# Nanobody design against an Agrococcus glutamine amidotransferase domain-containing protein

The target is a glutamine amidotransferase domain-containing protein from Agrococcus.

Target sequence: MARSVLFIKHIEYETGGHATTLLSHLPTREAVFETAMPPLDEIAGIVITGGQMSAAEVDRYPSLQATAELALQAIDAEVPVLGICLGHQIIGRALGGVHREGVVDAVGILDIELLEPDPWLGDHVGPLGAMRWNSDVVSLPPGARLLASSATVDNDAFRYGSALGMQFHLEADDRVMRLWDSVASPTLSELRDADAVAEWRAHLATDETLLGVVERGFGAFAEACAARL

Starting nanobody, numbered sequentially rather than by an antibody scheme: EVQLVESGGGLVQAGGSLRLSCVASGITSRNLRRAWYRQPPGNERDWVATILGSNPNYADSVKGRFTVSRDNAKNTLYLQMNSLEPEDTATYYCWDSINYIWGQGTLVTVSS

The predicted pose of the binder on its target:
């Protein structure tokens, strides 16, 4: 049976940024607002990207519940799962974390603290300037290992078995940023009253620690998926 | 409609054992996460144990004394509690994080 990495998206035009690039050598497929997910034996790994809805809006967006159910099945079967922003919150909530709406105003490059190494975040421990764009949070799921925190968010990243959730946008490349700044309302540039795309481009070009985390992290995730092909 | 109903609570002496049950009705999934929480008198609700598929996980305070298990055919989650201590006194709740549903709770009192 042929397997692929499943990208679960919550905005049709969304790209996976660095995740797409670093997994481009593997078979991939997409699910956008889907409730009928592929069977797990056709899945080598799952990437769950961001969106504009609350993770708790499962009545309004049935795909959120389908996503959570598939993520739990994947974790039970030790299939790699990576959740980014909304994906972090979907996985965290499904694992028993408490989702809270509208409790932070995290916009732009903000410091997070990487607390311990992880195969998909690399060996760096300490501060990391990361792209944040969230108002919702999810608490650390029971039994999970906390990987990152910040001044405003206790659970910026966690590990639970074969799943890693991150609240920050490690996937954001220049193309993702330009897309967000062209289609969002308000845009990141409007919220920051500055050129958010240029700020991120400059940060990404000069921060060797961040580049290392991006390349090692998505590279290691890609290897975990490849082992299941 | 999904419902969770706990049972098996009661009064027990320190060192004793109880087995709690949580019967789910409505939507069933053999691979979904099910969990036990407890709320000691005058305190917040604390996580006790989770089972995801066949893989259990426990809070440090109960590890080695409590065992979570499930019977998918009966749609029932169990918590076997051994070597009970007065600090285990609480109302115990079953939790389904996918459907966001709590049971009504079952009171466990451990006397010294």
């Amino acid at each position: 049976m042929a397997r692929s990495v499943l990208f679960i998206k919550h905005i049709e035009y969304e790209t996976g940024g660095h995740a797409t690039t670093l997994l481009s050598h593997l078979p991939t497929r997409e699910a956008v607002f889907e409730t009928a997910m592929p069977p797990l034996d056709e899945i080598a790994g799952i990437v769950i990207t961001g969106g504009q809805m609350s993770a708790a809006e499962v009545d309004r967006y049935p795909s959120l519940q389908a996503t959570a159910e598939l993520a739990l099945q994947a974790i039970d079967a030790e299939v790699p799962v990576l959740g980014i922003c909304l994906g972090h919150q979907i996985i965290g909530r499904a694992l028993g974390g408490v989702h809270r709406e509208g409790v932070v105003d995290a916009v732009g490059i903000l410091d997070i603290e990487l607390l311990e190494p992880d195969p998909w975040l690399g060996d760096h421990v300490g501060p990391l300037g990361a792209m944040r764009w969230n108002s919702d949070v999810v608490s650390l799921p029971p039994g999970a290992r906390l990987l990152a925190s910040s001044a405003t968010v206790d659970n910026d990243a966690f590990r639970y078995g074969s799943a890693l959730g991150m609240q920050f946008h490690l996937e954001a490349d220049d193309r993702v940023m330009r897309l967000w700044d062209s289609v969002a309302s308000p845009t990141l540039s409007e919220l920051r009253d500055a050129d958010a795309v240029a700020e991120w481009r400059a940060h990404l070009a000069t921060d060797e620690t961040l580049l290392g985390v991006v390349e090692r992290g998505f590279g290691a995730f890609a290897e975990a998926c490849a082992a299941r092909l | 409609e999904v419902q969770l109903v706990e049972s098996g609570g009661g009064l027990v002496q320190a060192g004793g054992s109880l087995r709690l049950s949580c019967v789910a009705s409505g939507i069933t999934s053999r691979n979904l996460r099910r969990a036990w929480y407890r709320q000691p008198p005058g305190n917040e609700r604390d996580w006790v144990a989770t089972i995801l598929g066949s893989n259990p996980n426990y809070a440090d305070s109960v590890k080695g004394r409590f065992t979570v298990s499930r019977d998918n055919a009966k749609n029932t989650l169990y918590l076997q509690m051994n070597s009970l201590e007065p600090e285990d006194t609480a109302t115990y709740y079953c939790w389904d994080s996918i459907n966001y549903i709590w049971g009504q709770g079952t009171l466990v009192t451990v006397s010294s």

All structures and binding effects here are computed estimates that only experiments could confirm.

## Design 1: Arg34→Leu/Tyr100→Asp

Q: Does Arg34→Leu/Tyr100→Asp strengthen the nanobody's binding to the target?

A: Yes, predicted binding strengthens. CDR1 position 34 makes no lasting contact before or after, and CDR3 position 100 stops resting against target Arg93. Elsewhere, binder Leu52 gains packing with target Asp76 and Tyr160, and the hydrogen bond to Asp76 passes from binder Asn55 to the Gly53 backbone. The benefit may therefore be indirect, and neither replacement can be credited alone. Both carry forward in the incumbent, the best design so far.

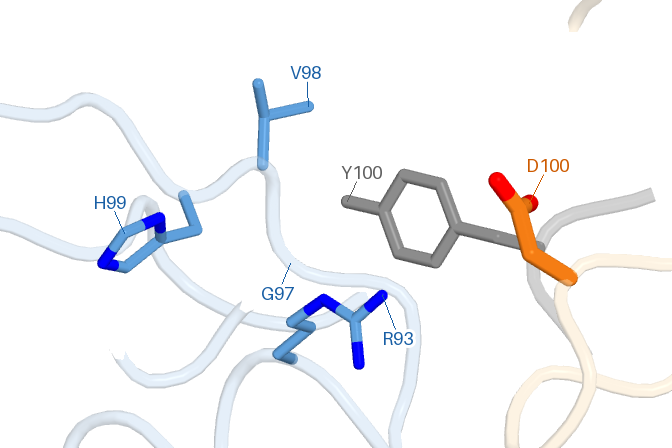
Tyr100→Asp, with the old side chain in gray, the new one in orange, and target Arg93, Gly97, Val98 and His99 in blue. Dashes in these pictures mark polar contacts in a single prediction; the text counts only contacts that most of the models share.

## Design 2: Leu32→Asp/Ser97→Leu

Q: Does Leu32→Asp/Ser97→Leu bring about stronger binding than the incumbent's?

A: No, modelled binding weakens greatly, and the nanobody cannot be placed reliably. In the incumbent, CDR1 Leu32 lies against target Gln73, while CDR3 Ser97 hydrogen-bonds to the backbone of target Ala94. Aspartate puts a charge into a packing position, and leucine lacks serine's hydroxyl. Either could be responsible.

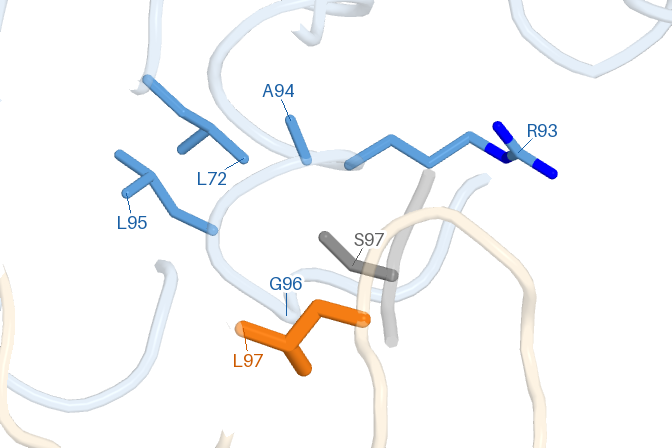
Ser97→Leu beside target Leu72, Arg93, Ala94, Leu95 and Gly96.

## Design 3: Leu32→Phe/Leu52→Lys

Q: Does the Leu32→Phe/Leu52→Lys variant gain or lose affinity compared with the incumbent?

A: It loses much of its predicted affinity, and no dependable complex emerges. CDR2 Leu52 had covered target Ile75, Asp76 and Tyr160. Although lysine could pair with the aspartate, the otherwise hydrophobic patch probably suits it poorly. The larger ring at binder position 32 may also contribute.

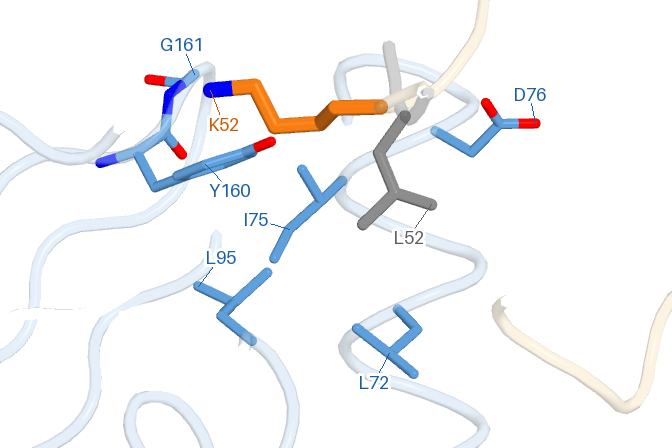
Leu52→Lys laid onto the incumbent's pose, near target Leu72, Ile75, Asp76 and Tyr160.

## Design 4: Thr50→Tyr

Q: Does Thr50→Tyr favour or disfavour binding?

A: It strongly disfavours binding in the prediction. CDR2 Thr50 only grazes target Tyr160, yet with tyrosine in its place the nanobody's position becomes uncertain. A plausible inference is that there is no room for an aromatic ring: light contact need not mean empty space.

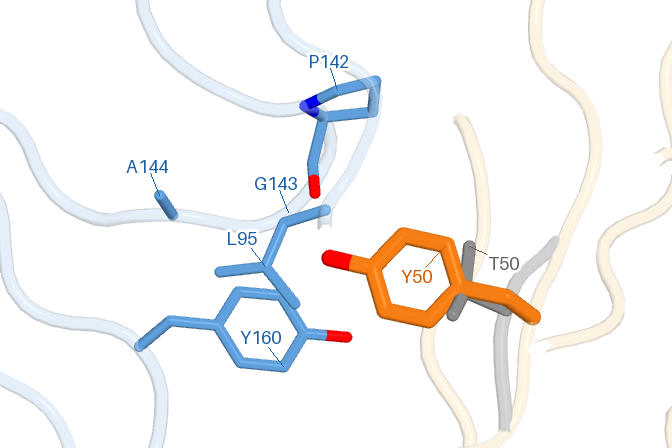
Thr50→Tyr overlaid on the incumbent's pose, with target Leu95, Pro142, Gly143 and Tyr160.

## Design 5: Thr50→Leu/Ser97→Ile

Q: Would Thr50→Leu/Ser97→Ile make the binder better?

A: Probably not; it is predicted to be far worse, with no well-defined binding arrangement. Leucine enlarges the residue next to target Tyr160, and isoleucine cannot reproduce the serine's hydrogen bond to the backbone of target Ala94. This fits a preference for small polar residues at both positions, though their effects are not separated.

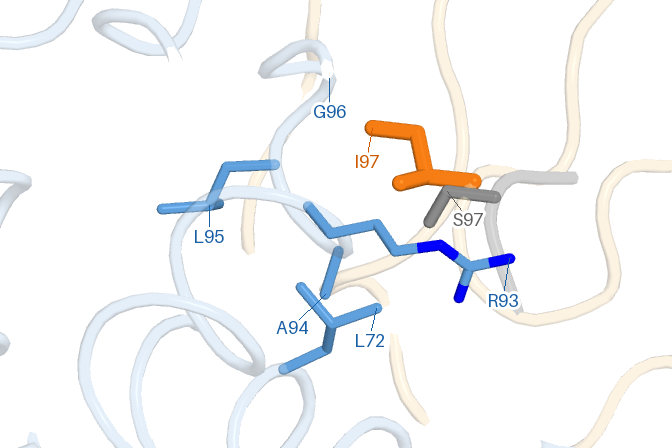
Ser97→Ile laid onto the incumbent's pose, beside target Arg93, Ala94, Leu95 and Gly96.

## Design 6: Ser29→Ala

Q: Does Ser29→Ala weaken the interaction with the target?

A: Yes, the computed interaction weakens sharply, leaving no trustworthy placement. CDR1 Ser29 merely brushes target Glu69 and Gln73, so its contacts do not explain so large a loss. Its hydroxyl might help shape the loop.

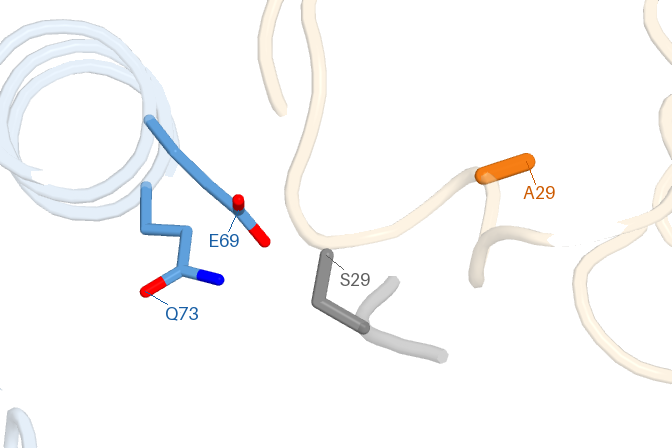
Ser29→Ala superimposed on the incumbent's pose, with target Glu69 and Gln73.

## Design 7: Arg33→Leu

Q: Does Arg33→Leu strengthen binding to the target?

A: Yes, it greatly strengthens predicted binding. In CDR1, Arg33 lies against target Leu72, whereas leucine reaches both Leu72 and Leu95. These hydrophobic helix residues probably prefer a nonpolar neighbour to a long, charged one.

CDR2 adjusts too. Binder Asn55 regains its hydrogen bond to target Asp76, binder Leu52 leaves target Tyr160, and the backbones of binder Gly53 and Ser54 lose their hydrogen bonds to target Asp76 and Glu78, respectively. A design can thus improve while giving up hydrogen bonds. Arg33→Leu joins Arg34→Leu/Tyr100→Asp in the new incumbent.

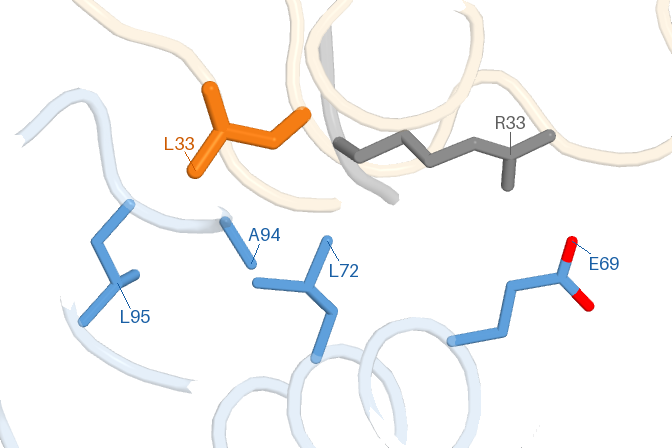
Arg33→Leu among target Glu69, Leu72, Ala94 and Leu95.

## Design 8: Leu32→Ala/Leu52→Trp

Q: Does Leu32→Ala/Leu52→Trp give stronger binding than the incumbent's?

A: No, binding is expected to be far weaker, and the modelled complex is unreliable. Binder Leu32 had covered target Leu72 and Gln73, while binder Leu52 met target Leu72, Ile75 and Asp76. Alanine may leave a gap against this helix, and tryptophan may crowd it.

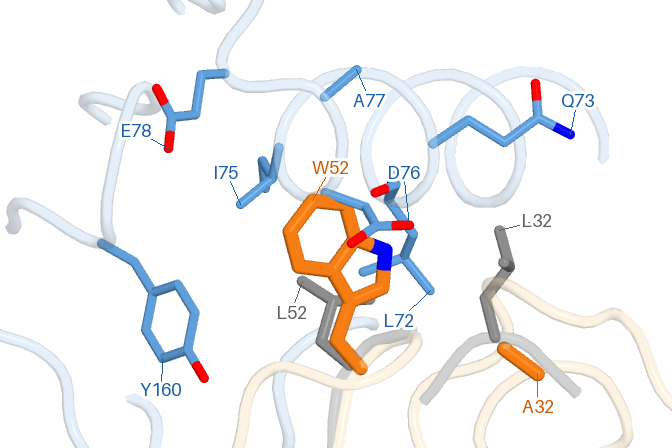
Leu32→Ala/Leu52→Trp laid onto the incumbent's pose, with target Leu72, Gln73, Ile75, Asp76 and Tyr160.

## Design 9: Leu52→Thr

Q: Does the Leu52→Thr variant gain or lose affinity relative to the incumbent?

A: It loses predicted affinity. Threonine keeps contact with target Asp76 but gives up the packing against Leu72 and Ile75. A new hydrogen bond from binder Asn55 to the backbone of target Asp76 does not compensate. This lone replacement suggests that leucine's hydrophobic reach matters here.

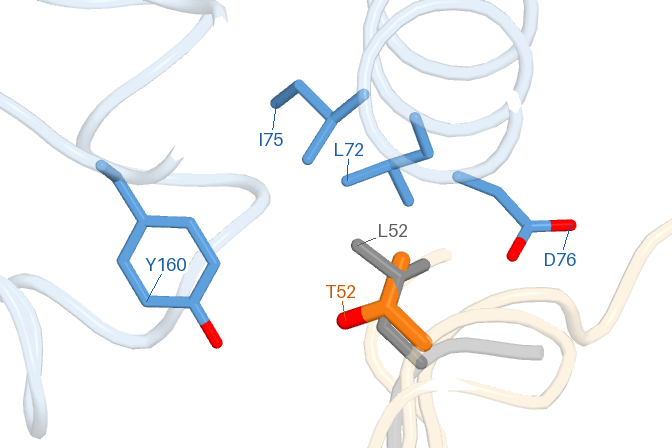
Leu52→Thr facing target Leu72, Ile75, Asp76 and Tyr160.

## Design 10: Leu52→Thr/Ile98→Lys

Q: Is binding favoured or disfavoured by Leu52→Thr/Ile98→Lys?

A: Modelled binding is heavily disfavoured. CDR3 Ile98 spans target Gln65, Ala68, Glu69 and Leu72, and its backbone hydrogen-bonds to Gln65. Lysine retains only Glu69, adding a salt bridge, while binder Thr52 scarcely reaches the target. The loss exceeds that of Leu52→Thr alone, suggesting that the charge pair is a poor trade for isoleucine's contacts.

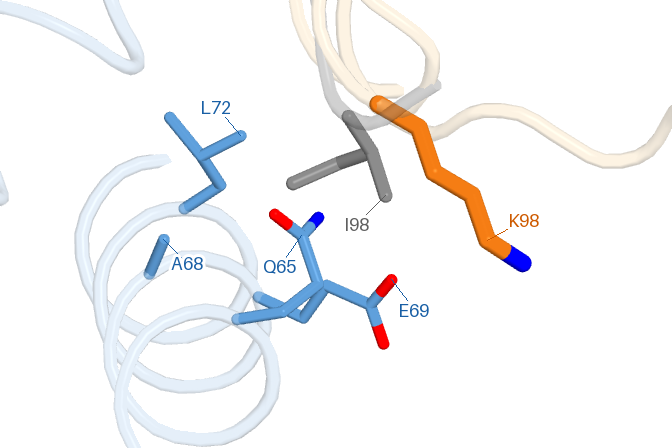
Ile98→Lys beside target Gln65, Ala68, Glu69 and Leu72.

## Design 11: Leu32→Met

Q: Would Leu32→Met improve the binder?

A: Probably not; predicted binding looks about the same. Methionine preserves leucine's packing against target Leu72 and Gln73 and extends to Asp76, without evident benefit. A flexible nonpolar residue of similar size seems to be tolerated. The incumbent keeps Leu32.

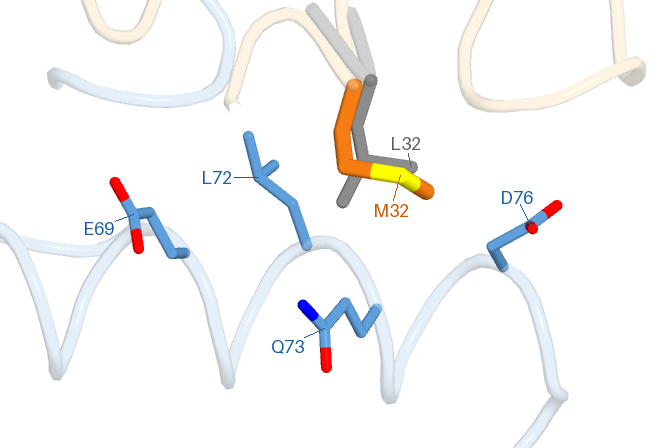
Leu32→Met with target Glu69, Leu72, Gln73 and Asp76.

## Design 12: Leu33→Trp/Leu52→Pro

Q: Does Leu33→Trp/Leu52→Pro weaken the interaction?

A: Yes, the predicted interaction is far weaker, with no clear docking position. Tryptophan may be too large for the space binder Leu33 fills against target Leu72 and Leu95. Proline could distort CDR2 and forfeit the packing against target Leu72, Ile75 and Asp76. Neither cause is isolated.

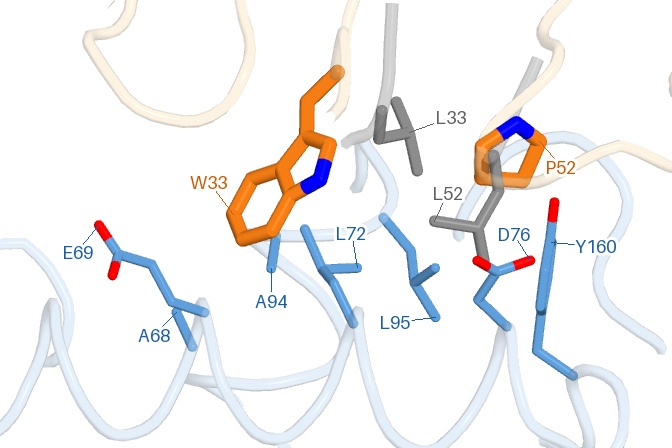
Leu33→Trp/Leu52→Pro overlaid on the incumbent's pose, near target Leu72, Asp76, Leu95 and Tyr160.

## Design 13: Leu52→Lys/Asn55→Leu

Q: Does Leu52→Lys/Asn55→Leu strengthen the nanobody's hold on the target?

A: No, computed binding gets much weaker, and the bound geometry is uncertain. Lysine brings charge where leucine met target Leu72, Ile75 and Asp76, while leucine at CDR2 position 55 has no side-chain donor to hydrogen-bond with Asp76. Each plausibly mismatches the surface opposite it.

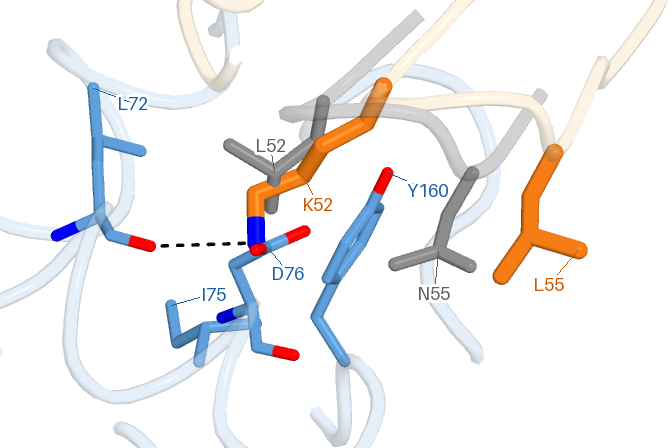
Leu52→Lys/Asn55→Leu with target Leu72, Ile75, Asp76 and Tyr160.

## Design 14: Leu33→Ile/Ile98→Arg

Q: Does Leu33→Ile/Ile98→Arg produce stronger binding than the incumbent's?

A: No, predicted binding falls steeply. Binder Ile33 still contacts target Leu72 and Leu95. Arg98 forms a salt bridge with target Glu69 but loses the packing along that helix and the backbone hydrogen bond to Gln65. The resemblance to Ile98→Lys makes arginine the likelier cause, although Ile33 may share the cost.

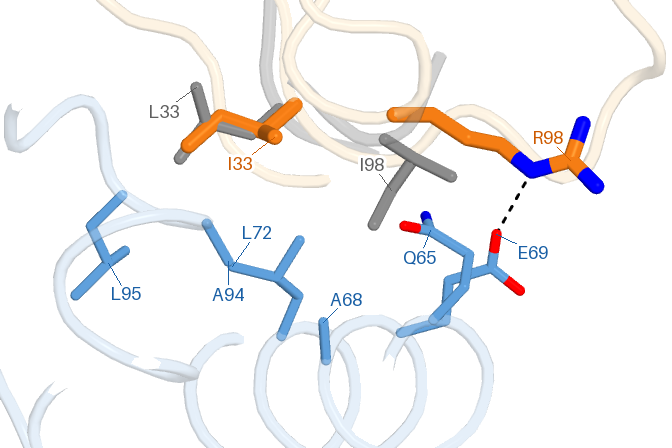
Leu33→Ile/Ile98→Arg near target Gln65, Ala68, Glu69, Leu72 and Leu95.

## Design 15: Asn55→Lys/Ile98→Leu

Q: Does the Asn55→Lys/Ile98→Leu variant gain or lose affinity against the incumbent?

A: It gains predicted affinity. Binder Lys55 trades asparagine's hydrogen bond to target Asp76 for packing against it and a salt bridge with Glu78 in the adjoining loop. Binder Leu98 no longer packs against target Gln65 but keeps its backbone hydrogen bond there and still covers Ala68, Glu69 and Leu72. The pair appears to add a complementary charge while preserving hydrophobic contact, though neither replacement is tested alone. Both enter the new incumbent.

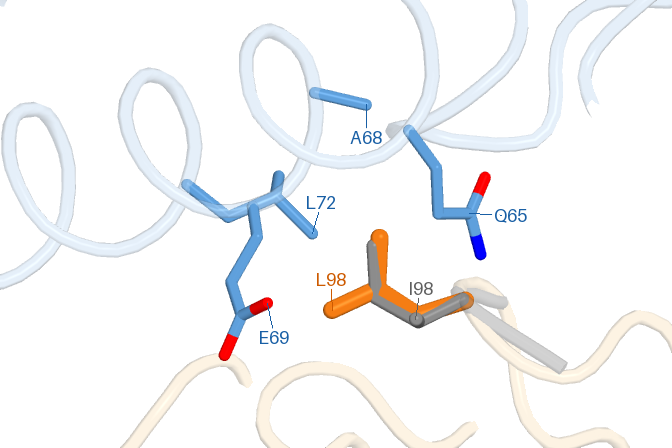
Ile98→Leu alongside target Gln65, Ala68, Glu69 and Leu72.

## Design 16: Ser29→Asp/Leu98→Ala

Q: Does Ser29→Asp/Leu98→Ala favour or disfavour binding?

A: It is predicted to disfavour binding. Binder Ala98 retains the backbone hydrogen bond to target Gln65 but no longer reaches Ala68, Glu69 or Leu72. Binder Asp29 lacks serine's faint contact with target Glu69, whose like charge may repel it, and binder Leu52 leaves target Asp76. Reduced packing is a reasonable explanation, but either replacement could contribute.

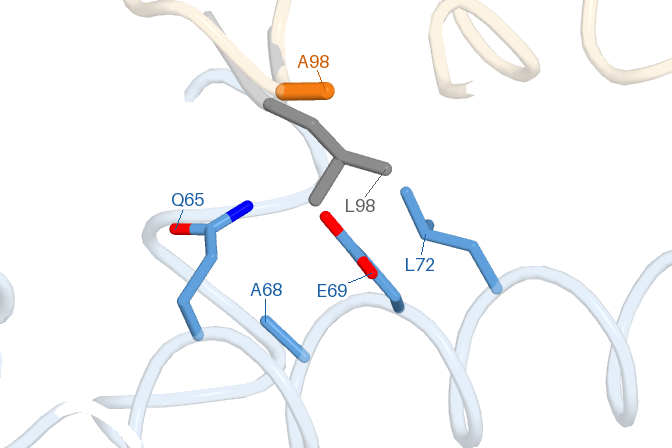
Leu98→Ala opposite target Gln65, Ala68, Glu69 and Leu72.

## Design 17: Leu52→Pro/Asn57→Tyr

Q: Would Leu52→Pro/Asn57→Tyr make a better binder?

A: Probably not; it looks far worse in the prediction, which settles on no convincing complex. Proline removes the leucine lying against target Leu72, Ile75 and Asp76. Bulky tyrosine is unlikely to reproduce the hydrogen bond from CDR2 Asn57 to the backbone of target Gly143. Their separate costs are unknown.

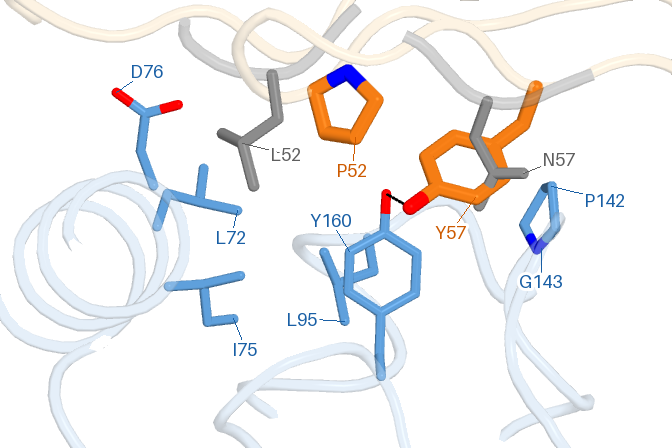
Leu52→Pro/Asn57→Tyr with target Leu72, Ile75, Asp76, Pro142, Gly143 and Tyr160.

## The resulting nanobody

The best overall is design 15, which carries Arg33→Leu/Arg34→Leu/Asn55→Lys/Ile98→Leu/Tyr100→Asp. It is predicted to bind far better than the starting nanobody, and its interface is modelled with confidence.

Final sequence: EVQLVESGGGLVQAGGSLRLSCVASGITSRNLLLAWYRQPPGNERDWVATILGSKPNYADSVKGRFTVSRDNAKNTLYLQMNSLEPEDTATYYCWDSLNDIWGQGTLVTVSS

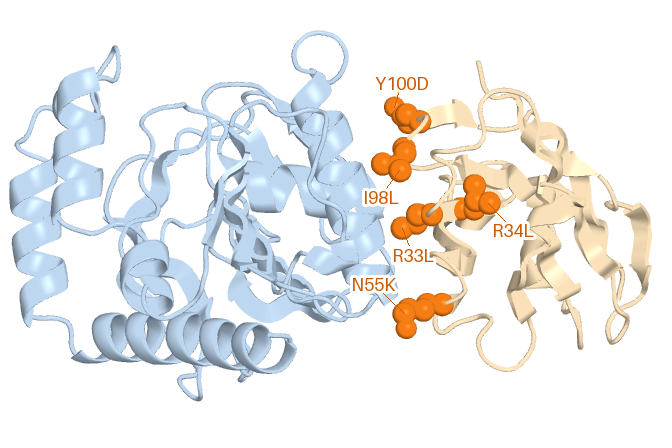
The whole final complex, with the target in pale blue, the binder in pale orange, and side chains that differ from the start as orange spheres.

## What this target wants from a binder

The predictions favour medium-sized hydrophobic side chains around target Leu72, supplied by binder Leu32, Leu33, Leu52 and Leu98. Single replacements support leucine over arginine at 33 and over threonine at 52. Methionine serves about as well at 32, and both isoleucine and leucine cover the target helix from 98.

Around this core, the favoured design has salt bridges from binder Lys55 to target Glu78 and from binder Asp100 to target Arg93, although the latter is not evident when the aspartate first appears. Binder Ser97 and Asn57 use compact polar side chains to hydrogen-bond with the target backbone at Ala94 and Gly143, respectively. Framework Trp47 rests on target Pro142 and Gly143, and CDR3 Trp95 on target Gly96; neither tryptophan is varied.

The predictions argue for keeping binder Ser29 and Thr50 despite their light contacts. They also discourage charge or large size changes in the hydrophobic core, proline at 52 and bulky nonpolar residues at 97, though much of that evidence comes from paired replacements. Salt bridges appear to suit this target when they accompany the hydrophobic packing, and to serve it poorly when they displace it.